The starting design is a 94-residue minibinder that rests two helices and their neighboring loops against its target, a sensor of ECF-type sigma factor from Chitinophagaceae.

Starting design: ESILDFLGLTPEELANFQNGFGNIDIQDWLSFLFVLAENPELGKKFKKIVKEYAKDPSKKEEVKEKLKKLIEEAAKEGLLTEEEKEALLKAVDN

Target: MKKLLLSLSLLISCVAFSQPQKGLGNLQGLKIAYMTRQLNLSSEEAEKFWPVYYNYTDDMTEARKEMKDDVIGLDEKLLALKKRYWVEFKKVLGTDERVNKGFLAEREFGNFIRTEMEKRQRLREQRQLNKQR

This is the structural model for those sequences.
């Protein structure tokens, strides 16, 4: 039973990985547009940057899943991942300044999304009020 | 390994389009993209516009007109404020 469940879990993970996830894929797509613009990436830089960034976010997500109940260990792992990927990002971006700008843009994107979700919710509510009139 | 995209557009295509339309304020632009991401039929139209520009950047004026029509369509559906619509339309013309 455990071997069957593990096998099924692996199959589901492979299928989910190869298919875009609704909502989550849209958020990643918006991040692509935002950070590409904020870093002023050329087309050539964007082609090289984004595969590295995706690998980085994958590893961060896996660490958060694996270590969700270990507060200090998770923070240590996440920092180690950032340091490891800093080297890879620098190969594409050329300078520590641009790599740091990339991490700042990632943080700023989170704030943008929260604000934008609130704005769009208010617009939806306003449309519903207009229909009641 | 990964197919990284926005509405089926590669990061290279997005960078090329955004560089060609760099006069649009980032806040207004990202708000518009947010609307497209939540509304697949509008997103499909946007994808076609970006692909057209990628194939032939010399058609920028034709692409501008299609982009403006898409902005107007989103606004007619109540998905953009009048302020967002006006700012986007003005920026696309510049």

The binder's opening loop and helix 1 lie against target residues including I32, S43 and W50. Helix 2 presses L30 and F34 onto a largely hydrophobic surface around target Y34, F112 and I113, while binder E38 and E84 pair with positive charges nearby.

All structures and outcomes here are computed, not measured, with binding judged by a model's assessment of each interface. Each variant is made from and compared with the reference, the best design so far. Residues belong to the binder unless marked as the target's.

## Variant 1: A15N

A15, in helix 1, only grazes target T36, L41 and their neighbors. What does A15N do?

Prediction: Predicted binding is reduced. N15 meets target T36 and hydrogen-bonds to the backbone of target L41, but the binder shifts, and P11 and E12 lose contact with target A46 and S43. Making room for asparagine may cost more than its bond returns.

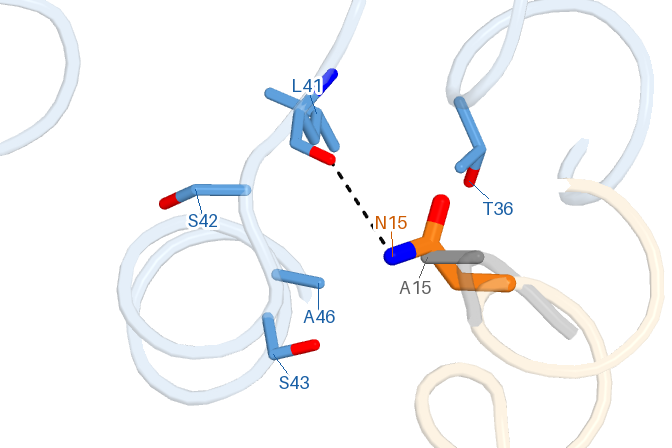
A15N near target T36, L41 and S43, with the old side chain gray, the new one orange and target residues blue. In every panel, a dashed line is a polar contact in that particular model; the description keeps to bonds found in a majority of the models.

## Variant 2: E84W

E84, in helix 5, forms salt bridges with target K119 and R120 but sits near the like-charged target E116. How does E84W fare?

Prediction: It is expected to be a much weaker binder. The model cannot place it reliably. Tryptophan removes the repulsion, but the lost salt bridges and added bulk probably matter more.

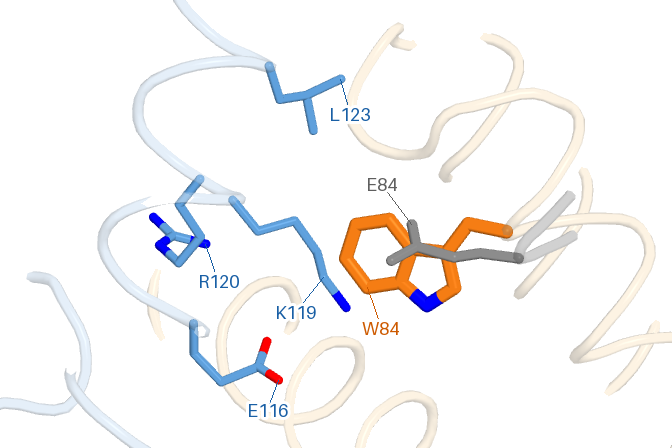
E84W beside target E116, K119 and R120.

## Variant 3: L30G+V35L+E38K

In helix 2, L30 contacts target Y34 and F112, V35 touches target R120, and E38 pairs with target R124. What follows from L30G+V35L+E38K?

Prediction: The combination is predicted to be very damaging, and no dependable binding arrangement emerges. Glycine removes hydrophobic packing and lysine turns attraction into repulsion, so either could contribute.

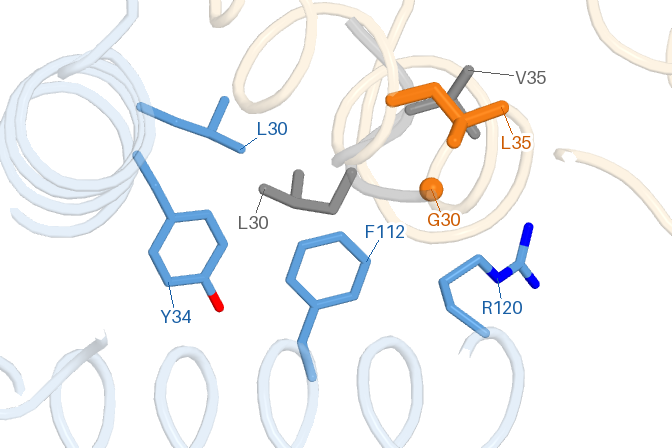
L30G and V35L with target Y34, F112 and R120.

## Variant 4: D5R+N19L+E84D

Loop residue D5 brushes target G29 and I32, N19 in helix 1 skims the target's L41 loop, and E84 pairs with target K119 and R120. What about D5R+N19L+E84D?

Prediction: This is a far poorer predicted binder. The shorter D84 keeps only the bridge to target K119, while R5 and L19 make little contact. The binder shifts and F6 leaves target G29 and L30, though no single change can be blamed.

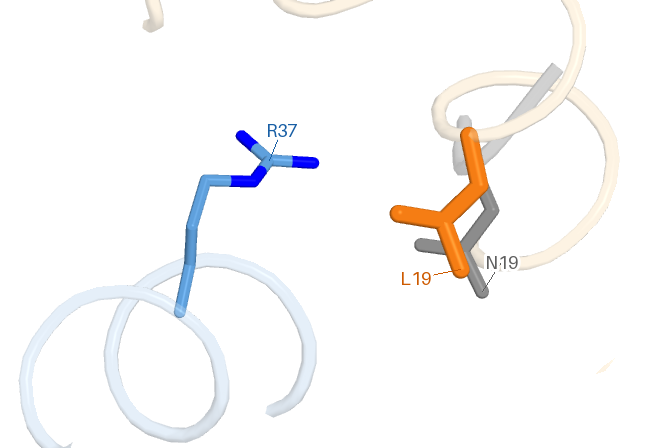
N19L near target R37.

## Variant 5: P11R+I26Q

P11, in helix 1, nestles against target I32, A46 and W50, and I26, in helix 2, leans on target R37. How does P11R+I26Q compare?

Prediction: It is expected to be a weaker binder. Q26 adds a hydrogen bond to target R37, but R11 only grazes target A46. A long, charged side chain probably suits proline's nonpolar site poorly.

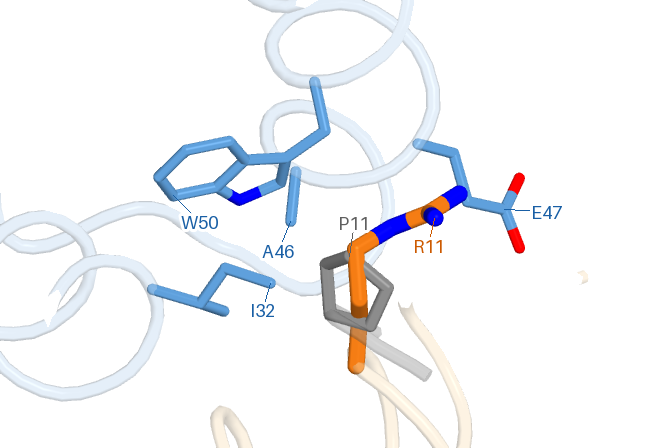
P11R with target I32, A46 and W50.

## Variant 6: E12A+L30I+T81F

E12, in helix 1, touches target S43 near target E47. L30 rests on target Y34 and F112, and loop residue T81 on target L123. What does E12A+L30I+T81F do?

Prediction: Predicted binding is greatly reduced. With no trustworthy model of the complex, contacts cannot show which change is responsible.

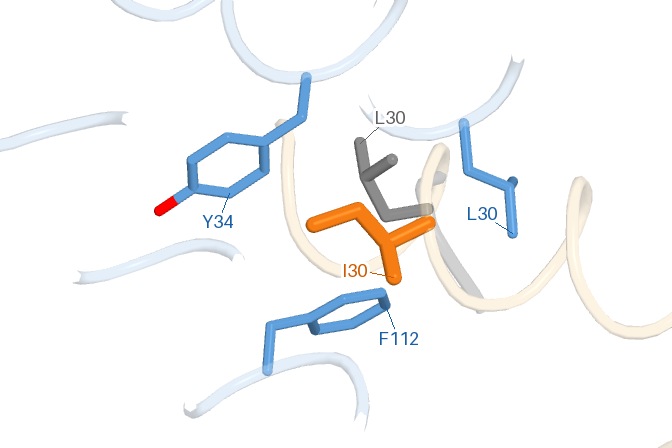
Binder L30I with target L30, Y34 and F112.

## Variant 7: L30I

What happens with L30I alone, which reshapes the side chain lying against target Y34 and F112?

Prediction: This change is predicted to be very damaging by itself. I30 leaves target Y34 and contacts target F109, F112, I113 and E116. The binder shifts, losing F6's packing, which suggests that side-chain shape here helps position the whole interface. It could also account for variant 6.

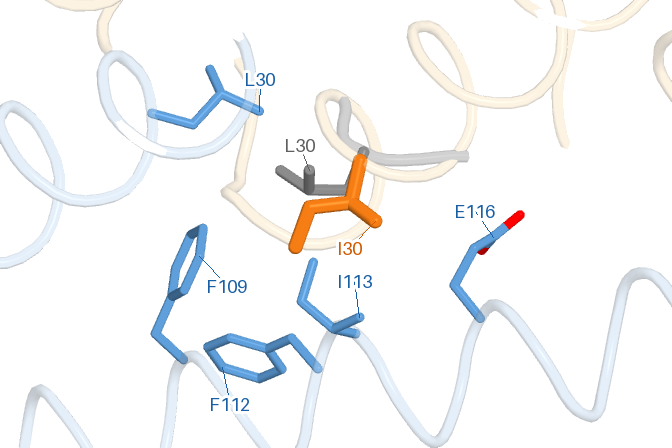
L30I among target F109, F112, I113 and E116.

## Variant 8: L4F

L4, in the opening loop, lies against the aromatic target residues W50 and Y54. How does L4F fare?

Prediction: It is a much poorer predicted binder, and its placement is uncertain. Phenylalanine is hydrophobic too, but its rigid ring may not fit where leucine does.

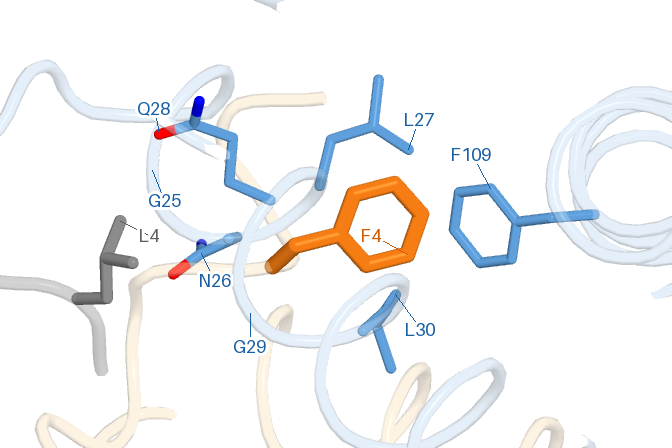
L4F near target N26, Q28 and G29.

## Variant 9: D5S+V35L+L79D

D5 lightly touches target G29 and I32. V35 contacts target R120, which also hydrogen-bonds to the loop backbone at L79. What comes of D5S+V35L+L79D?

Prediction: Predicted binding is reduced. In the shifted complex, S5 only brushes target N26, L35 has no stable partner and D79 scarcely reaches target R120. A looser hold on that arginine is a plausible cause.

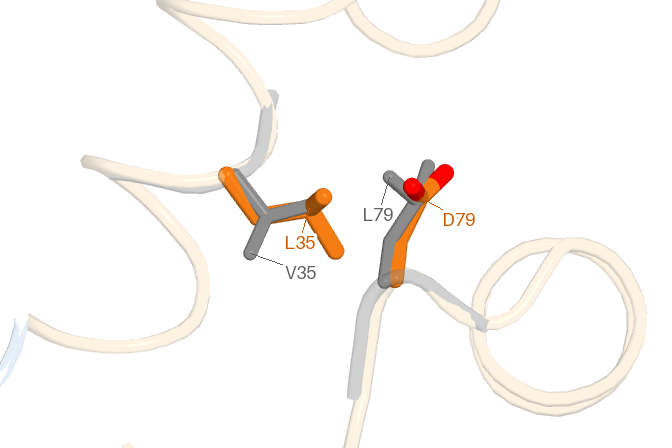
Close-up of L79D and V35L.

## Variant 10: S2M+L33V

S2, in the opening loop, has no stable contact, and L33, in helix 2, just reaches target L30 and A33. What does S2M+L33V do?

Prediction: The variant is expected to be a far weaker binder. It sits in a different arrangement, with V33 against target L30 and M2 still free. These local contacts do not explain so large an effect.

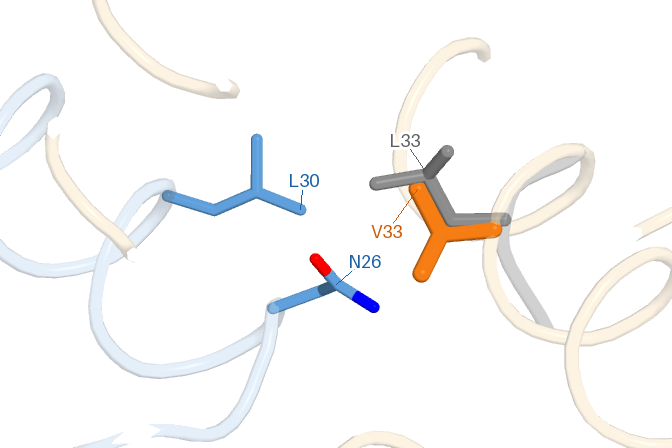
L33V with target N26 and L30.

## Variant 11: E12K+A37L

E12 touches target S43, close to the like-charged target E47. A37, in helix 2, contacts target N26 and L30, its backbone hydrogen-bonding to the former. How does E12K+A37L compare?

Prediction: Predicted binding is improved, and this variant becomes the reference. K12 forms a salt bridge with target E47, while L37 keeps alanine's packing partners but loses the hydrogen bond. Turning repulsion into attraction is the likely benefit, though E12K is not tested alone.

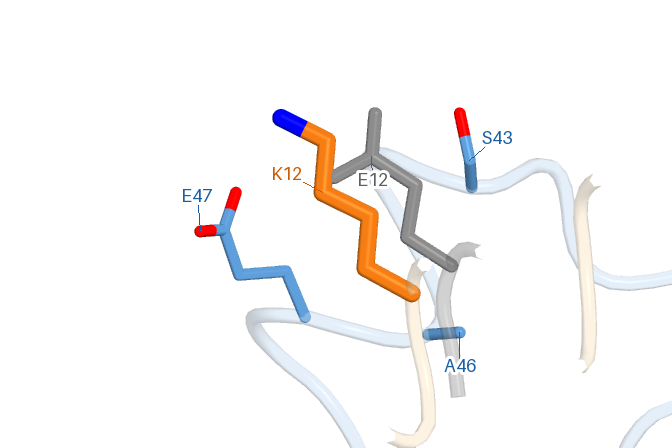
E12K beside target S43, A46 and E47.

## Variant 12: I26V+Q27M+L37K

Along helix 2, I26 now contacts target Y34 and R37, Q27 meets target F112, and L37 rests on target N26 and L30. What about I26V+Q27M+L37K?

Prediction: These changes are predicted to be highly damaging. V26 and M27 keep their partners, but K37 only grazes target N26 and the binder shifts. Charge beside the hydrophobic target L30 may be unfavorable.

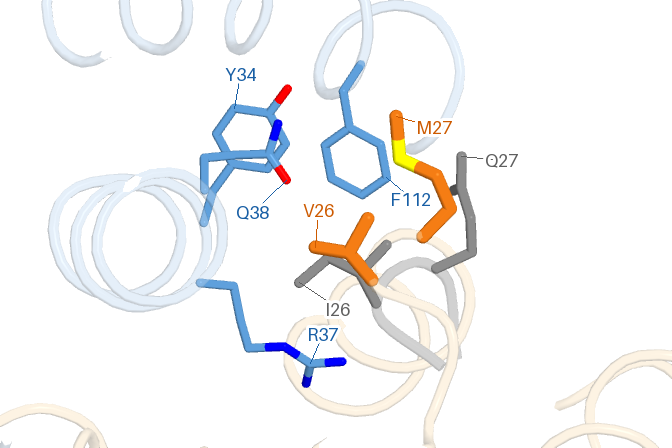
I26V and Q27M with target Y34, R37 and F112.

## Variant 13: L4I+I24V+L37E

In the reference, L4 contacts target Q28 and Y54, the loop backbone at I24 hydrogen-bonds to target R37, and L37 touches target N26 and L30. What follows from L4I+I24V+L37E?

Prediction: This is a poorer predicted binder. I4 adds target I32, V24 keeps the backbone bond, and E37 hydrogen-bonds to target N26. However, L14, Q18 and L33 lose packing, which may outweigh those gains.

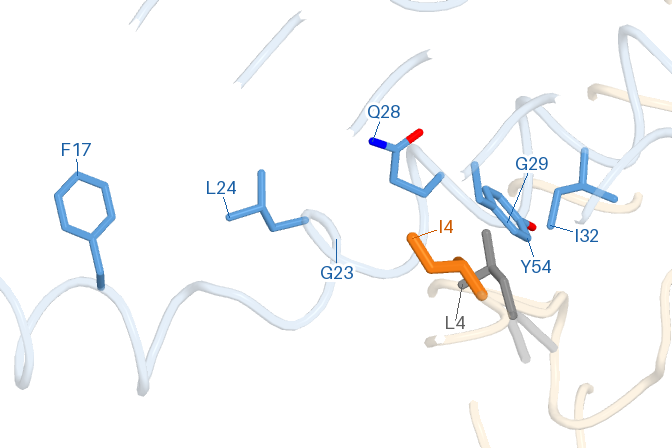
L4I with target Q28, I32 and Y54.

## Variant 14: A15M+I24V

A15 sits just within reach of target T36, S43 and A46, and I24 bonds to target R37 through its backbone. How does A15M+I24V fare?

Prediction: Predicted binding is sharply reduced. V24 retains its bond and M15 presses on target T36 and A46, but K12 loses its packing against target S43 and E47. As with A15N, a larger residue seems to dislodge its neighbors.

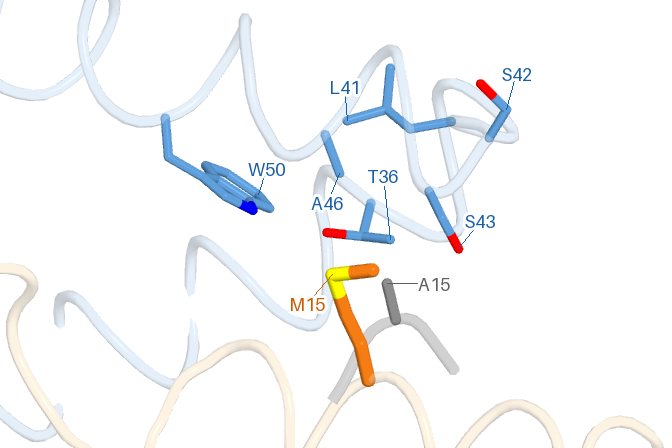
A15M near target T36, S43 and A46.

## Variant 15: E1V+K12H+I24T

The terminal E1 has no lasting contact, K12 pairs with target E47, and I24's backbone bonds to target R37. What does E1V+K12H+I24T do?

Prediction: A weaker binder is expected. V1 stays free and T24 keeps the backbone bond. H12 offers target E47 a hydrogen bond in place of the salt bridge, probably a poor trade because histidine is mostly uncharged.

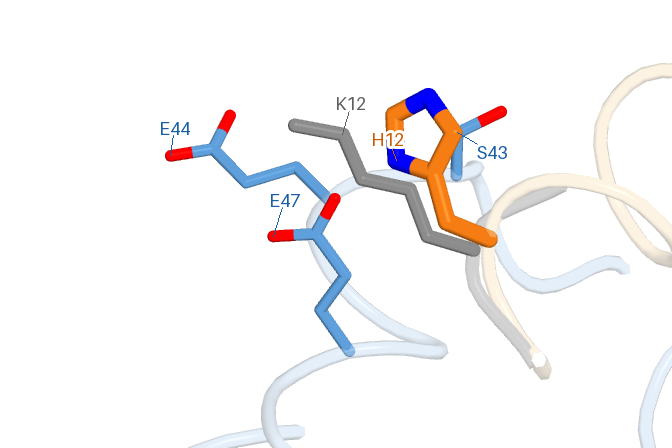
K12H beside target S43, E44 and E47.

## Variant 16: K12I+L30W+S31H

K12 pairs with target E47, L30 lies against target Y34 and F112, and neighboring S31 hydrogen-bonds to target E116. What comes of K12I+L30W+S31H?

Prediction: The set is predicted to be severely damaging, leaving no reliable complex to inspect. Isoleucine cannot form the salt bridge, and the two rings may crowd helix 2's binding face.

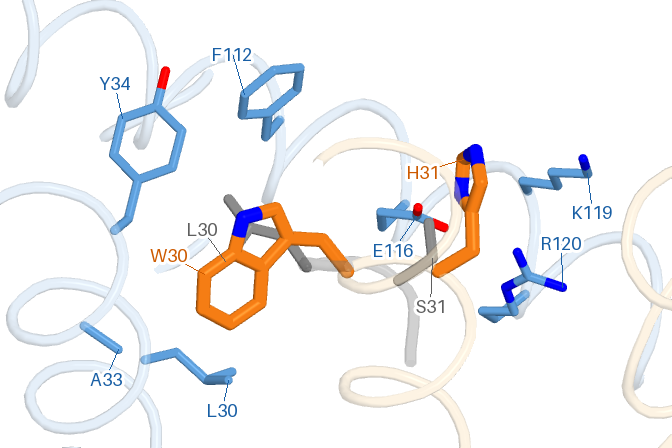
L30W and S31H with target Y34, F112 and E116.

## Variant 17: I3Q+G22N+L30V

In the loops, I3 has no stable partner and G22's backbone hydrogen-bonds to target R37. L30 contacts target Y34 and F112. How does I3Q+G22N+L30V compare?

Prediction: It is a better predicted binder and becomes the reference. V30 keeps both aromatic partners, while Q3 and N22 only brush target Y54 and R37, respectively. Valine branches like isoleucine but is smaller, so it may fit where isoleucine does not. The contacts do not reveal which change supplies the gain.

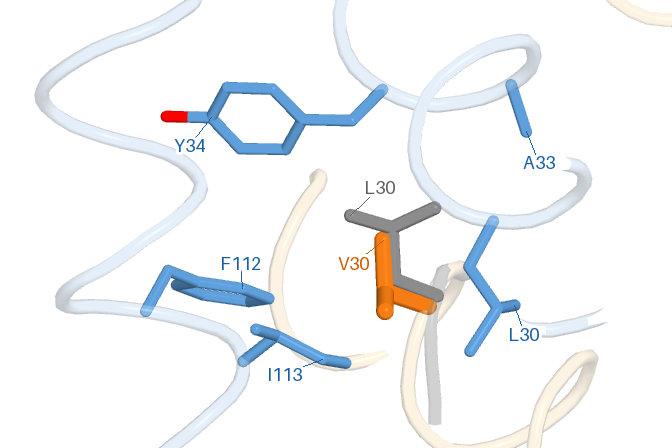
L30V with target Y34, F112 and I113.

## Variant 18: L37A

L37 rests on target N26 and L30. What happens when L37A restores the starting residue?

Prediction: The change is predicted to be advantageous and is carried forward. A37 touches only target N26, while Q3 gains hydrogen bonds to target Q28 and Y54, and L4 meets target W50. The smaller side chain may let the opening loop settle. This also suggests that E12K drives the gain in variant 11.

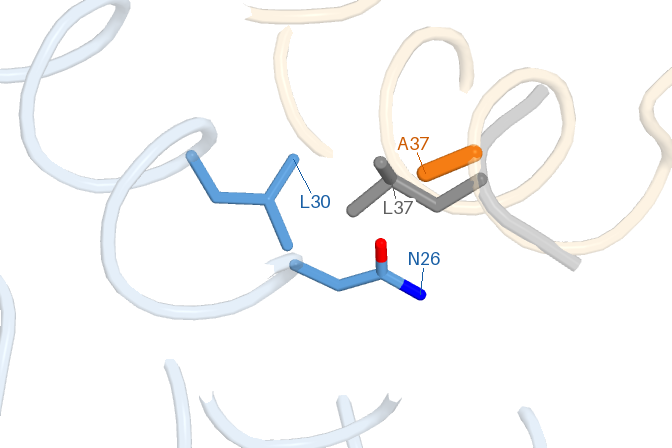
L37A beside target N26 and L30.

## Variant 19: F6K+K12E+N19P

Loop residue F6 covers target G29 and L30, K12 pairs with target E47, and N19 now hydrogen-bonds to the backbone of target L41. What does F6K+K12E+N19P do?

Prediction: A much weaker binder is expected. It docks differently, with K6 and P19 lacking stable contacts and E12 against target F17. Lost hydrophobic packing, reversed charge and a proline in helix 1 could each contribute.

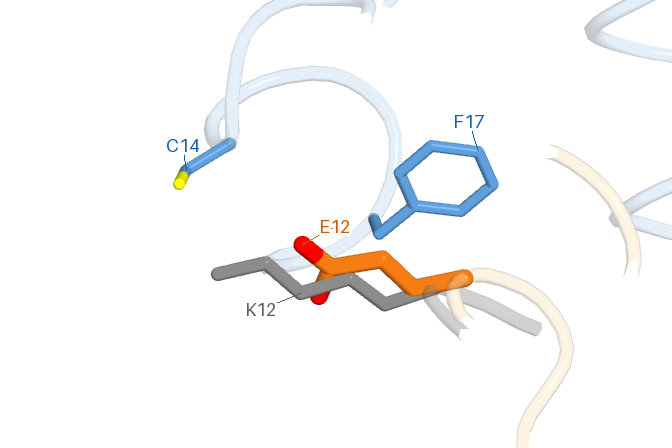
K12E with target C14 and F17.

## The resulting design

The best design is variant 18, which carries I3Q+E12K+G22N+L30V and is expected to be a much stronger binder than the start.

Final design: ESQLDFLGLTPKELANFQNGFNNIDIQDWVSFLFVLAENPELGKKFKKIVKEYAKDPSKKEEVKEKLKKLIEEAAKEGLLTEEEKEALLKAVDN

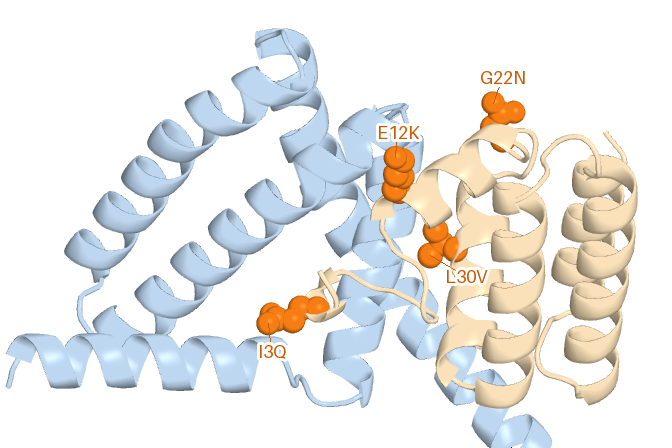
The whole final complex, with the target pale blue, the binder pale orange and side chains that differ from the start as orange spheres.

## What this target wants

The predictions favor a closely fitted hydrophobic center. Compact V30 sits against target L30, Y34 and F112, and F34, never varied, reaches target I113 and M117. Toward the binder's N-terminus, nonpolar L4, F6 and P11 together cover target L30, W50 and Y54.

Around that center, they favor complementary charges: lysine at position 12 for target E47, and glutamates at 38 and 84 for target R124, K119 and R120. Polar Q3 and S31 add hydrogen bonds, and alanine is the best residue tried at 15 and 37.

They argue against enlarging those alanines, placing isoleucine at 30 or phenylalanine at 4, and, less certainly, putting charge on hydrophobic contacts. A new local contact is often a poor bargain when it disturbs packing elsewhere.